How does an antibody grip a helical surface crowded with carboxylates, when an arginine and several greasy side chains sit among them? That is the problem posed by this site on the Clostridium UPF0122 protein HMPREF1092_00999.

The target sequence: MEDRVEVSLLMDCYSPLLTEKQRNIMEMYYNEDLSLAEIAEINKTSRQAIHDVIKRCSKQLLAYENKLNLLQKSLNREEKIISILDDLKKKYSINTEEYDMLKEELEDL

The starting antibody Fv: VH: EVKLVESGGGLVAPGGSLKLSCAASGFDSEFGFESWVRQTPEKRLEWVAYILKVVNSTYYPDTVKGRFTISRDNAKNTLYLQMSSLKSEDTAIYYCIREGQNADYWGQGTTLTVSS VL: DVLMTQTPLSLPVSLGDQASISCRSSQTLVDKRGRNLLEWYLQKPGQSPKLLIYRASNRASGVPDRFSGSGSGTDFTLKISRVEAEDLGVYYCFQLYRNPLTFGGGTKLEIK

Here is the predicted structure of the unmutated complex.
């Protein structure tokens, strides 16, 4: 069974590249914890068909990350933002509220 | 079916090194959030490292950063924790953890004691 | 670092009582997608910790429905509607939103 943390992170980056049906099935399986049988019943299809969709979507997410590196870049950017802000806080005595505000504004970019 | 087995714990002098292993079976995922968590003699739980399998990104708290390295061997389905410059504060039971869809899997733990 | 504060530290109960455990974080645990990245764990005597609740309110596989998680942002609660003997042990909250990942100090659920 796939790890809910990393798949969720990849879905955050790449879900717009999936069809609405694919996205809904992945959400039901990974975020709502529905069984293959439950998802199959909702979609009026077989458990095997749902399993095949999930496997195909998972491989698509891997292929997108291998080509685009959006998740890797996002994680690296967040780490660098934290490092820079920690250095500035140390040098200029920025308080916690200012630190948190700057971090959120920088992560929104 | 799903099983995690830690090994490599023991008694080490301060400043020493040790490598923990966590062999996994029953996992077939291309994705992974895998961690080492330790429990101190005072029963506090402390996260010490995680790795994301797809992006191969690793993270550490400042207490172990630069001294500990998490890694994995995908062919052996084995997670490692390389520890160096060990201190008495590192004395703990070390658990490997792998999170699944709606569950987690913990090993039984391996004990590291750092004492002169 | 995100400080995770649990109350109470010890919670004596009679079997069949309702139990409520609080966890507060020093920073919000809500991500930009609206998910609360907070987990609850139970460690029974002599065992490894086990996941009870993920994303603040989702029961892990095999967890009885007498366990429920609630809360958002910085204030989180675990409730047990009718305590059973197998529920005794130490409960930990855990945040996985911000590095470093941090646990609460634990709440021991024990018989009066």
């Amino acid at each position: 069974m796939e790890d809910r943390v990393e798949v969720s992170l990849l879905m955050d980056c790449y879900s717009p590249l999936l069809t609405e049906k694919q996205r809904n099935i992945m959400e039901m399986y990974y975020n709502e914890d529905l069984s293959l049988a439950e998802i199959a019943e909702i979609n009026k299809t077989s458990r095997q068909a749902i399993h095949d969709v999930i496997k195909r979507c998972s491989k698509q997410l891997l292929a997108y990350e291998n080509k685009l590196n959006l998740l890797q870049k996002s994680l690296n950017r967040e780490e660098k933002i934290i490092s820079i802000l920690d250095d500035l806080k140390k040098k200029y005595s920025i308080n916690t509220e200012e630190y948190d505000m700057l971090k959120e504004e920088l992560e929104d970019l | 079916e799903v099983k995690l087995v830690e090994s490599g714990g023991g008694l080490v002098a301060p400043g020493g090194s040790l490598k923990l292993s966590c062999a996994a079976s029953g996992f077939d995922s291309e994705f992974g959030f895998e961690s080492w968590v330790r429990q101190t003699p005072e029963k506090r739980l402390e996260w010490v490292a995680y790795i994301l399998k797809v992006v191969n990104s690793t993270y550490y708290p400042d207490t172990v950063k630069g001294r500990f390295t998490i890694s994995r061997d995908n062919a052996k389905n084995t997670l490692y924790l390389q520890m160096s410059s060990l201190k008495s504060e590192d004395t703990a039971i070390y658990y490997c953890i792998r999170e699944g869809q709606n569950a987690d899997y913990w090993g039984q733990g391996t004990t590291l004691t750092v004492s002169s | 670092d995100v400080l995770m504060t649990q109350t109470p530290l010890s919670l004596p109960v009679s079997l069949g009582d309702q139990a409520s455990i609080s966890c507060r974080s020093s920073q919000t645990l809500v991500d930009k997608r609206g998910r609360n990245l907070l987990e609850w764990y139970l460690q029974k005597p002599g065992q490894s910790p086990k996941l009870l609740i993920y994303r603040a309110s989702n029961r892990a596989s095999g967890v009885p429905d007498r366990f429920s998680g609630s809360g958002s942002g910085t204030d989180f609660t675990l409730k047990i509607s009718r305590v059973e003997a197998e529920d005794l042990g130490v409960y930990y909250c855990f945040q996985l939103y911000r590095n470093p990942l941090t646990f609460g100090g634990g709440t021991k659920l024990e018989i009066k």

Binder residues carry H: for the heavy chain or L: for the light chain, numbered sequentially along each, while target residues have no prefix. Each candidate is compared with the parent sequence, the best design so far. All structures and binding effects here are computed, not measured.

Q: If H:F33->T were built, would it beat the starting design?

A: Probably not; they are predicted to be even, so the parent stays. In CDR-H1, phenylalanine rests against V5 and its backbone hydrogen-bonds to D3. Threonine only grazes D3, and two links to R4 disappear elsewhere. The contacts don't explain why this costs so little.

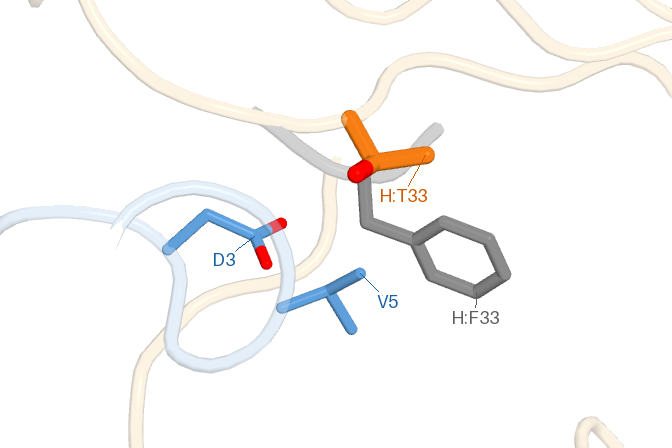
H:F33->T near D3 and V5, with the old side chain gray, the new one orange and target residues blue. Dashes in these pictures mark polar contacts in a single prediction; only those that persist from model to model count as bonds in the text.

Q: How do H:E30->T and H:G32->I affect recognition?

A: Predicted recognition suffers badly, and both are dropped. In the parent's CDR-H1, H:E30 touches L62 and the H:G32 backbone bonds to E6. The candidate cannot be placed reliably on the target. Isoleucine may crowd the loop, but neither substitution is tested alone.

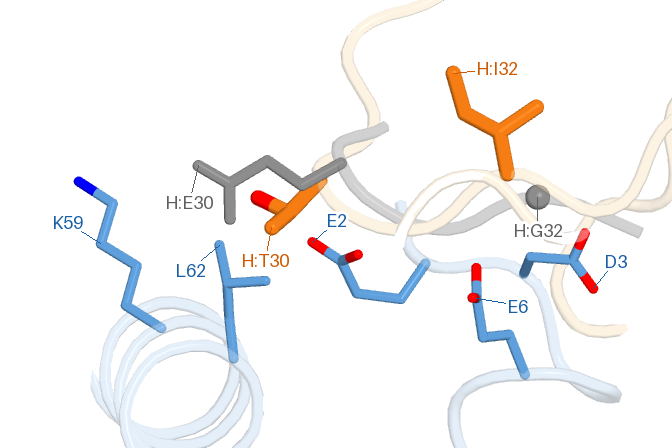
H:G32->I and H:E30->T with E2, D3, E6, K59 and L62.

Q: What is the verdict on L:R33->Y: tighter, looser or the same?

A: The same, by prediction, so arginine stays. This CDR-L1 residue trades its salt bridge with D12 for a hydrogen bond to the D12 backbone and keeps its packing there, which may compensate.

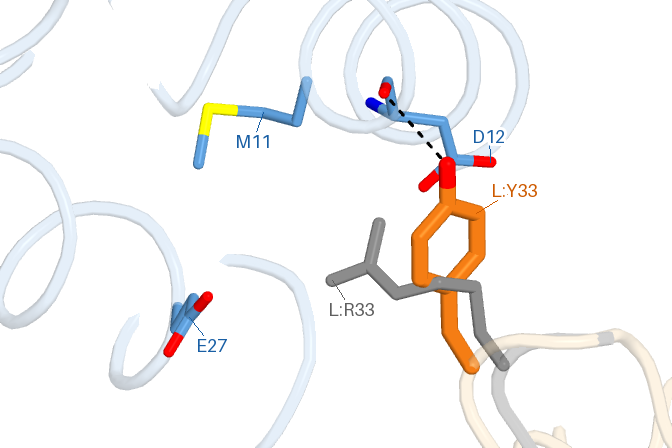
L:R33->Y with M11, D12 and E27.

Q: Following H:E99->Y, how does the binder compare with the parent sequence?

A: It is predicted to bind better and becomes the parent. The CDR-H3 glutamate pairs with R4 but sits close to the negative D3. Tyrosine only brushes E2 through V5, while H:D104 picks up a salt bridge to R4. The likely benefit is relief from charge repulsion.

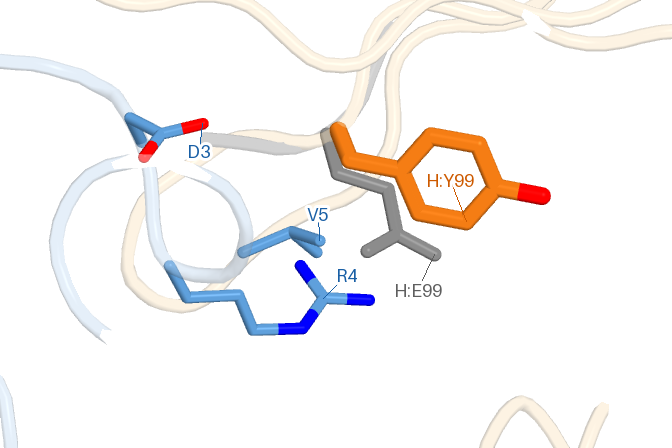
H:E99->Y beside D3, R4 and V5.

Q: Does H:F31->K make this a weaker binder?

A: Yes, it is modelled as weaker and is set aside. The CDR-H1 ring lies against D3, V7, L10, S58 and L62. Lysine keeps only V7 and L62 from that set, and its new salt bridge to E2 apparently cannot repay the lost packing.

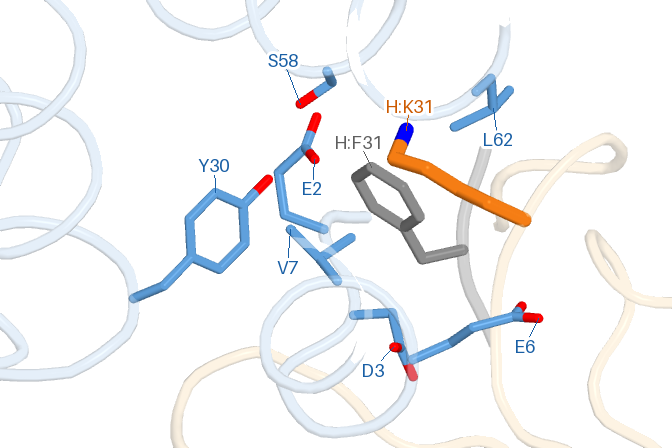
H:F31->K among E2, D3, V7, S58 and L62.

Q: Is pairing H:K53->F with H:Y99->L favorable for binding?

A: The prediction is neutral, and neither is kept. H:53 in CDR-H2 bonds to E6 through its backbone, which phenylalanine also manages. Leucine nestles against R4, while the H:D104 salt bridge is lost.

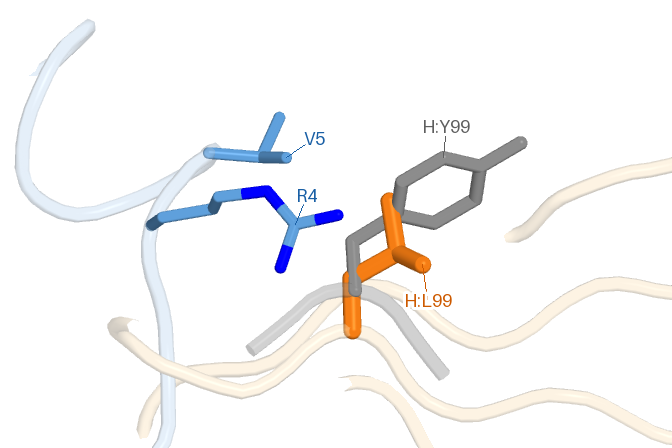
H:Y99->L beside R4 and V5.

Q: Would a candidate carrying H:D104->N outdo the parent sequence?

A: Probably not; a tie is expected, and the parent stands. Removing this CDR-H3 charge ends the salt bridge to R4 and leaves asparagine without a stable partner. A new bridge from H:E30 to K59 may offset that.

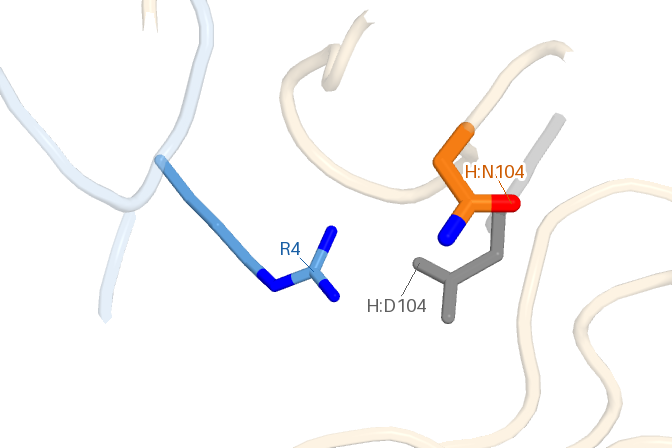
H:D104->N with R4.

Q: What do H:G32->R and L:E39->Q do to recognition?

A: Computed recognition falls sharply, so both are discarded. The binder adopts another pose, where arginine pairs with E2 and D3 but lies near the positive R4. Glycine's backbone bond to E6 is gone, as is the L:E39 salt bridge to R4. Either substitution could be responsible.

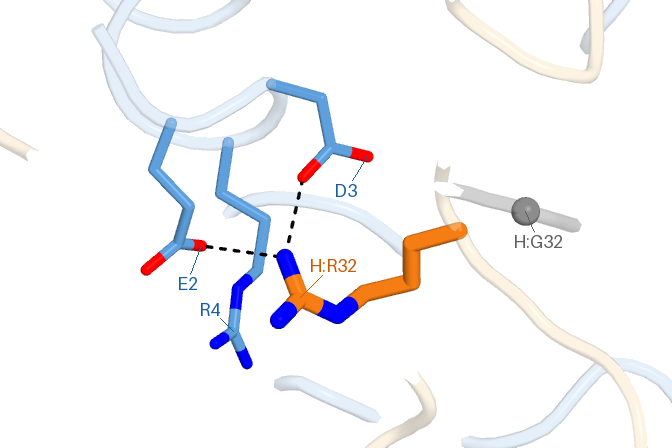
H:G32->R near E2, D3 and R4, with the old binder overlaid on the new pose.

Q: Tighter, looser or unchanged with H:F27->H and H:V55->H?

A: Looser, the model predicts, and neither is retained. H:27 has no lasting target contact in either form. In CDR-H2, valine fits against E65, L71 and Q72, whereas histidine reaches the E65 backbone, N66 and N69. Losing that compact packing is a plausible cause, though an indirect effect of H:27 remains possible.

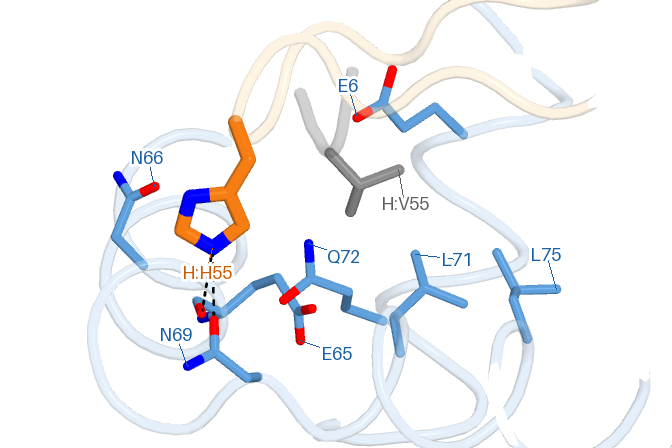
H:V55->H among E65, N66, N69, L71 and Q72.

Q: After H:V54->K and H:G100->H, how does binding compare?

A: It is predicted to be worse, so the parent stays. Lysine in CDR-H2 still touches L62 but loses valine's packing and backbone bond with E6. Histidine in CDR-H3 gives up glycine's backbone bonds to R4. Both losses may contribute.

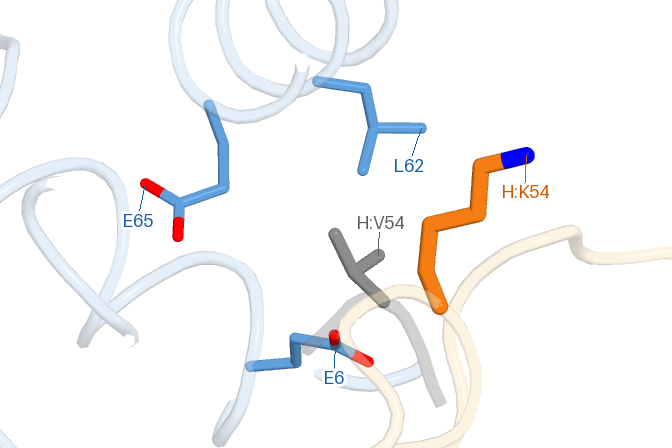
H:V54->K with E6, L62 and E65.

Q: Might H:Y99->N weaken binding?

A: It is computed to be equivalent, and tyrosine stays. Asparagine settles against R4 and V5, which tyrosine only skims. Together with the leucine candidate, this suggests that shedding the negative charge matters more here than having a ring.

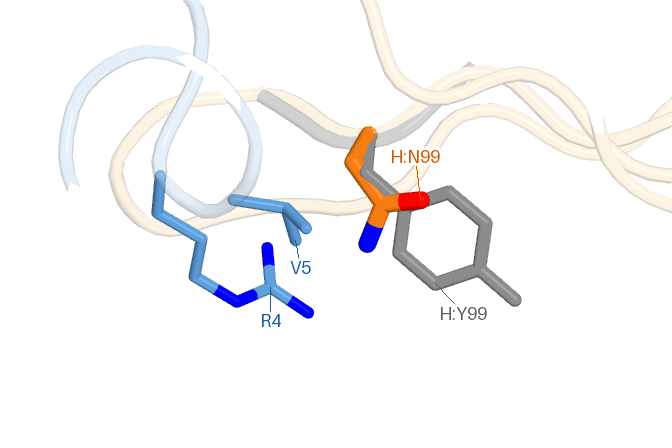
H:Y99->N beside R4 and V5.

Q: Are H:F31->R and H:D104->N a favorable combination?

A: Yes, strongly favorable in the prediction, and this becomes the parent sequence. Arginine exchanges much of the ring's packing for salt bridges to E2 and E6, while asparagine holds R4 by a hydrogen bond instead of a salt bridge. Nearby, H:D28 gains bonds to M1 and K55, and H:S29 to E2. Since H:D104->N alone is neutral, arginine seems decisive, perhaps with its help. It bridges two carboxylates where lysine reaches one.

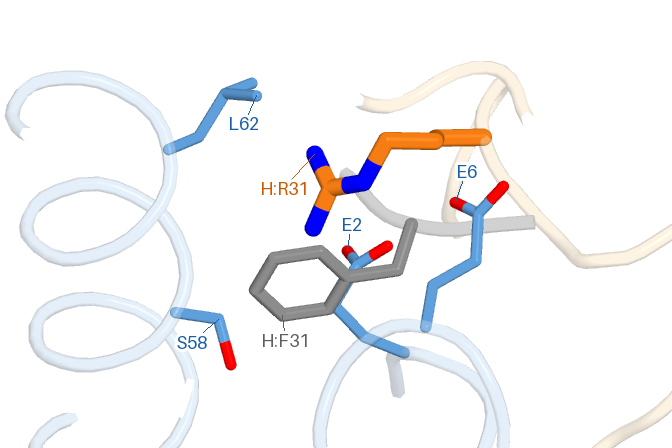
H:F31->R near E2, E6, S58 and L62, with the old binder overlaid on the new pose.

Q: If H:R31->F, H:K53->A and H:S57->R were combined, would they beat the parent?

A: Most likely, yes: predicted binding improves, and all three carry forward. Phenylalanine gives up the salt bridges and again covers V7, L10 and S58, while alanine preserves the backbone bond to E6. Where serine in CDR-H2 bonds only to Q72, H:R57 also bonds to N76, leans on L75 and pairs with E79. That reach looks useful, but the credit cannot be divided.

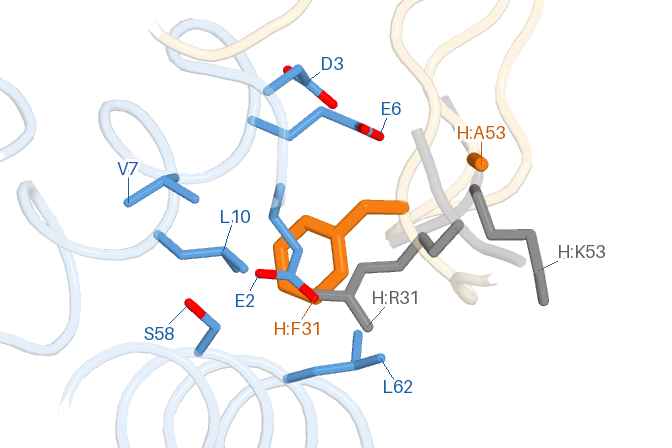
H:R31->F and H:K53->A with E2, E6, V7, L10, S58 and L62.

Q: How does recognition respond to L:Y54->R and L:R98->D?

A: It is predicted to suffer greatly, and both are dropped. The framework tyrosine lies against R4 and D33 and hydrogen-bonds to the latter; arginine, in a shifted pose, offers just a salt bridge to D33. In CDR-L3, aspartate forfeits the bridges to E78 and E107, acids that would tend to repel it.

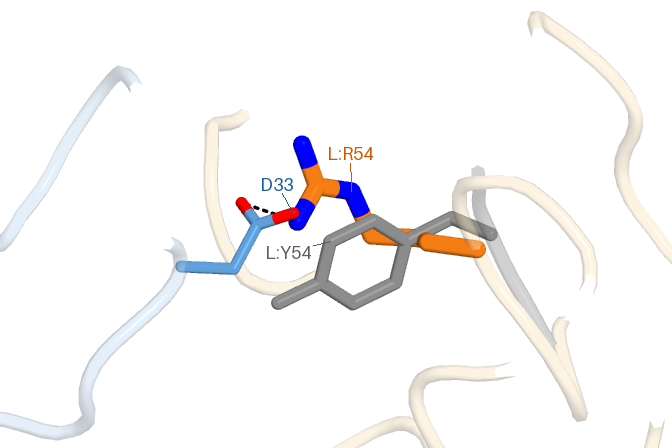
L:Y54->R near D33, with the old binder overlaid on the new pose.

Q: What is the verdict on H:Y99->K, H:N102->K and L:R35->K?

A: Much looser, by computation, so none survives. In a different pose, H:99 leaves R4 and V5 for E2, H:102 moves its faint contact from R4 to D33, and L:35 in CDR-L1 loses its salt bridge to D12. Two new positive charges in CDR-H3 may sit poorly beside R4.

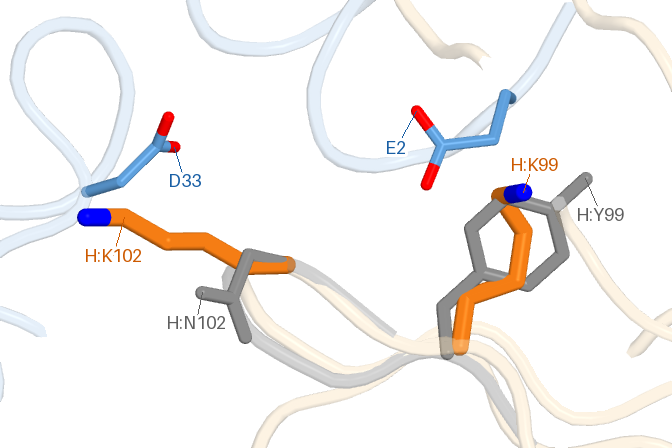
H:Y99->K and H:N102->K near E2 and D33, with the old binder overlaid on the new pose.

Q: With H:F33->L and H:G100->E, how does the candidate compare?

A: It is expected to bind far worse and is discarded. The binder docks differently, with leucine touching only D3 and the H:33 backbone bonds to D3 and E6 gone. Glutamate hardly reaches R4, which glycine holds through its backbone. Threonine's earlier tolerance at H:33 casts suspicion on the glycine substitution, without proving it.

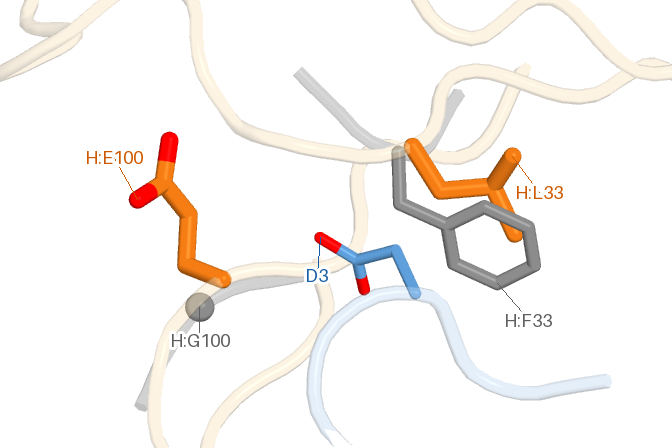
H:F33->L and H:G100->E near D3, with the old binder overlaid on the new pose.

Q: Does H:A53->V give a weaker binder?

A: Yes, weaker in the model, so alanine stays. Valine keeps the backbone bond to E6, but H:F31 and H:F33 lose their contacts with that residue. Larger lysine and phenylalanine are accommodated in earlier designs, so branching close to the backbone may be the trouble.

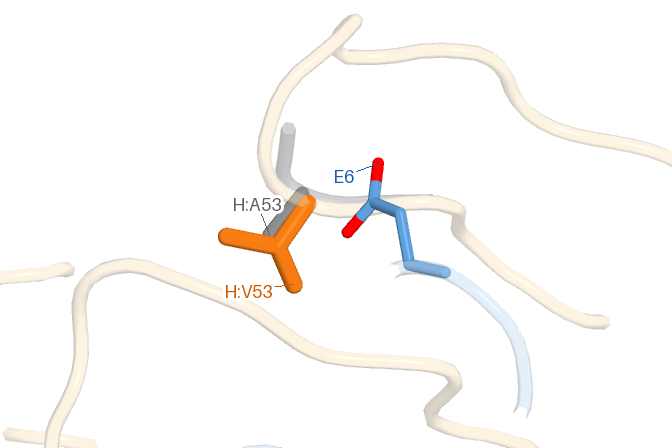
H:A53->V beside E6.

The best design overall carries H:K53->A, H:S57->R, H:E99->Y and H:D104->N, and is predicted to bind far better than the start, with a confidently modelled interface.

Its sequence: VH: EVKLVESGGGLVAPGGSLKLSCAASGFDSEFGFESWVRQTPEKRLEWVAYILAVVNRTYYPDTVKGRFTISRDNAKNTLYLQMSSLKSEDTAIYYCIRYGQNANYWGQGTTLTVSS VL: DVLMTQTPLSLPVSLGDQASISCRSSQTLVDKRGRNLLEWYLQKPGQSPKLLIYRASNRASGVPDRFSGSGSGTDFTLKISRVEAEDLGVYYCFQLYRNPLTFGGGTKLEIK

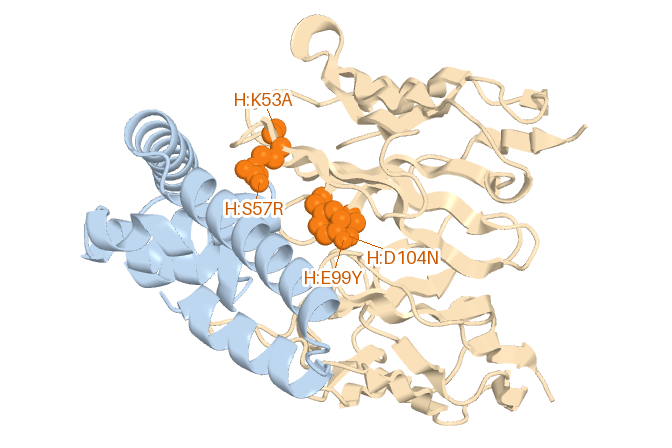
The whole final complex, with the target pale blue, the binder pale orange and side chains that differ from the start as orange spheres.

The predictions favor a binder organized around E6 and R4. The backbones of H:32, H:33, H:53 and H:54 hold E6, while H:G100, H:A103, H:N104, L:E39 and L:Y54 surround R4. An uncharged side chain suits H:99, and alanine outperforms valine at H:53.

At H:31, the models favor either a broad ring over V7, L10 and L62 or, alongside H:N104, an arginine spanning E2 and E6. Valines at H:54 and H:55 supply compact packing. Arginines fit where they meet acids: H:57 with E79, L:35 with D12, and L:98 with E78 and E107.

The predictions argue against lysine at H:31, glutamate at H:99 and extra positive charge beside R4. They also favor keeping the glycines at H:32 and H:100: every candidate replacing either fares worse, although each carries a second substitution too.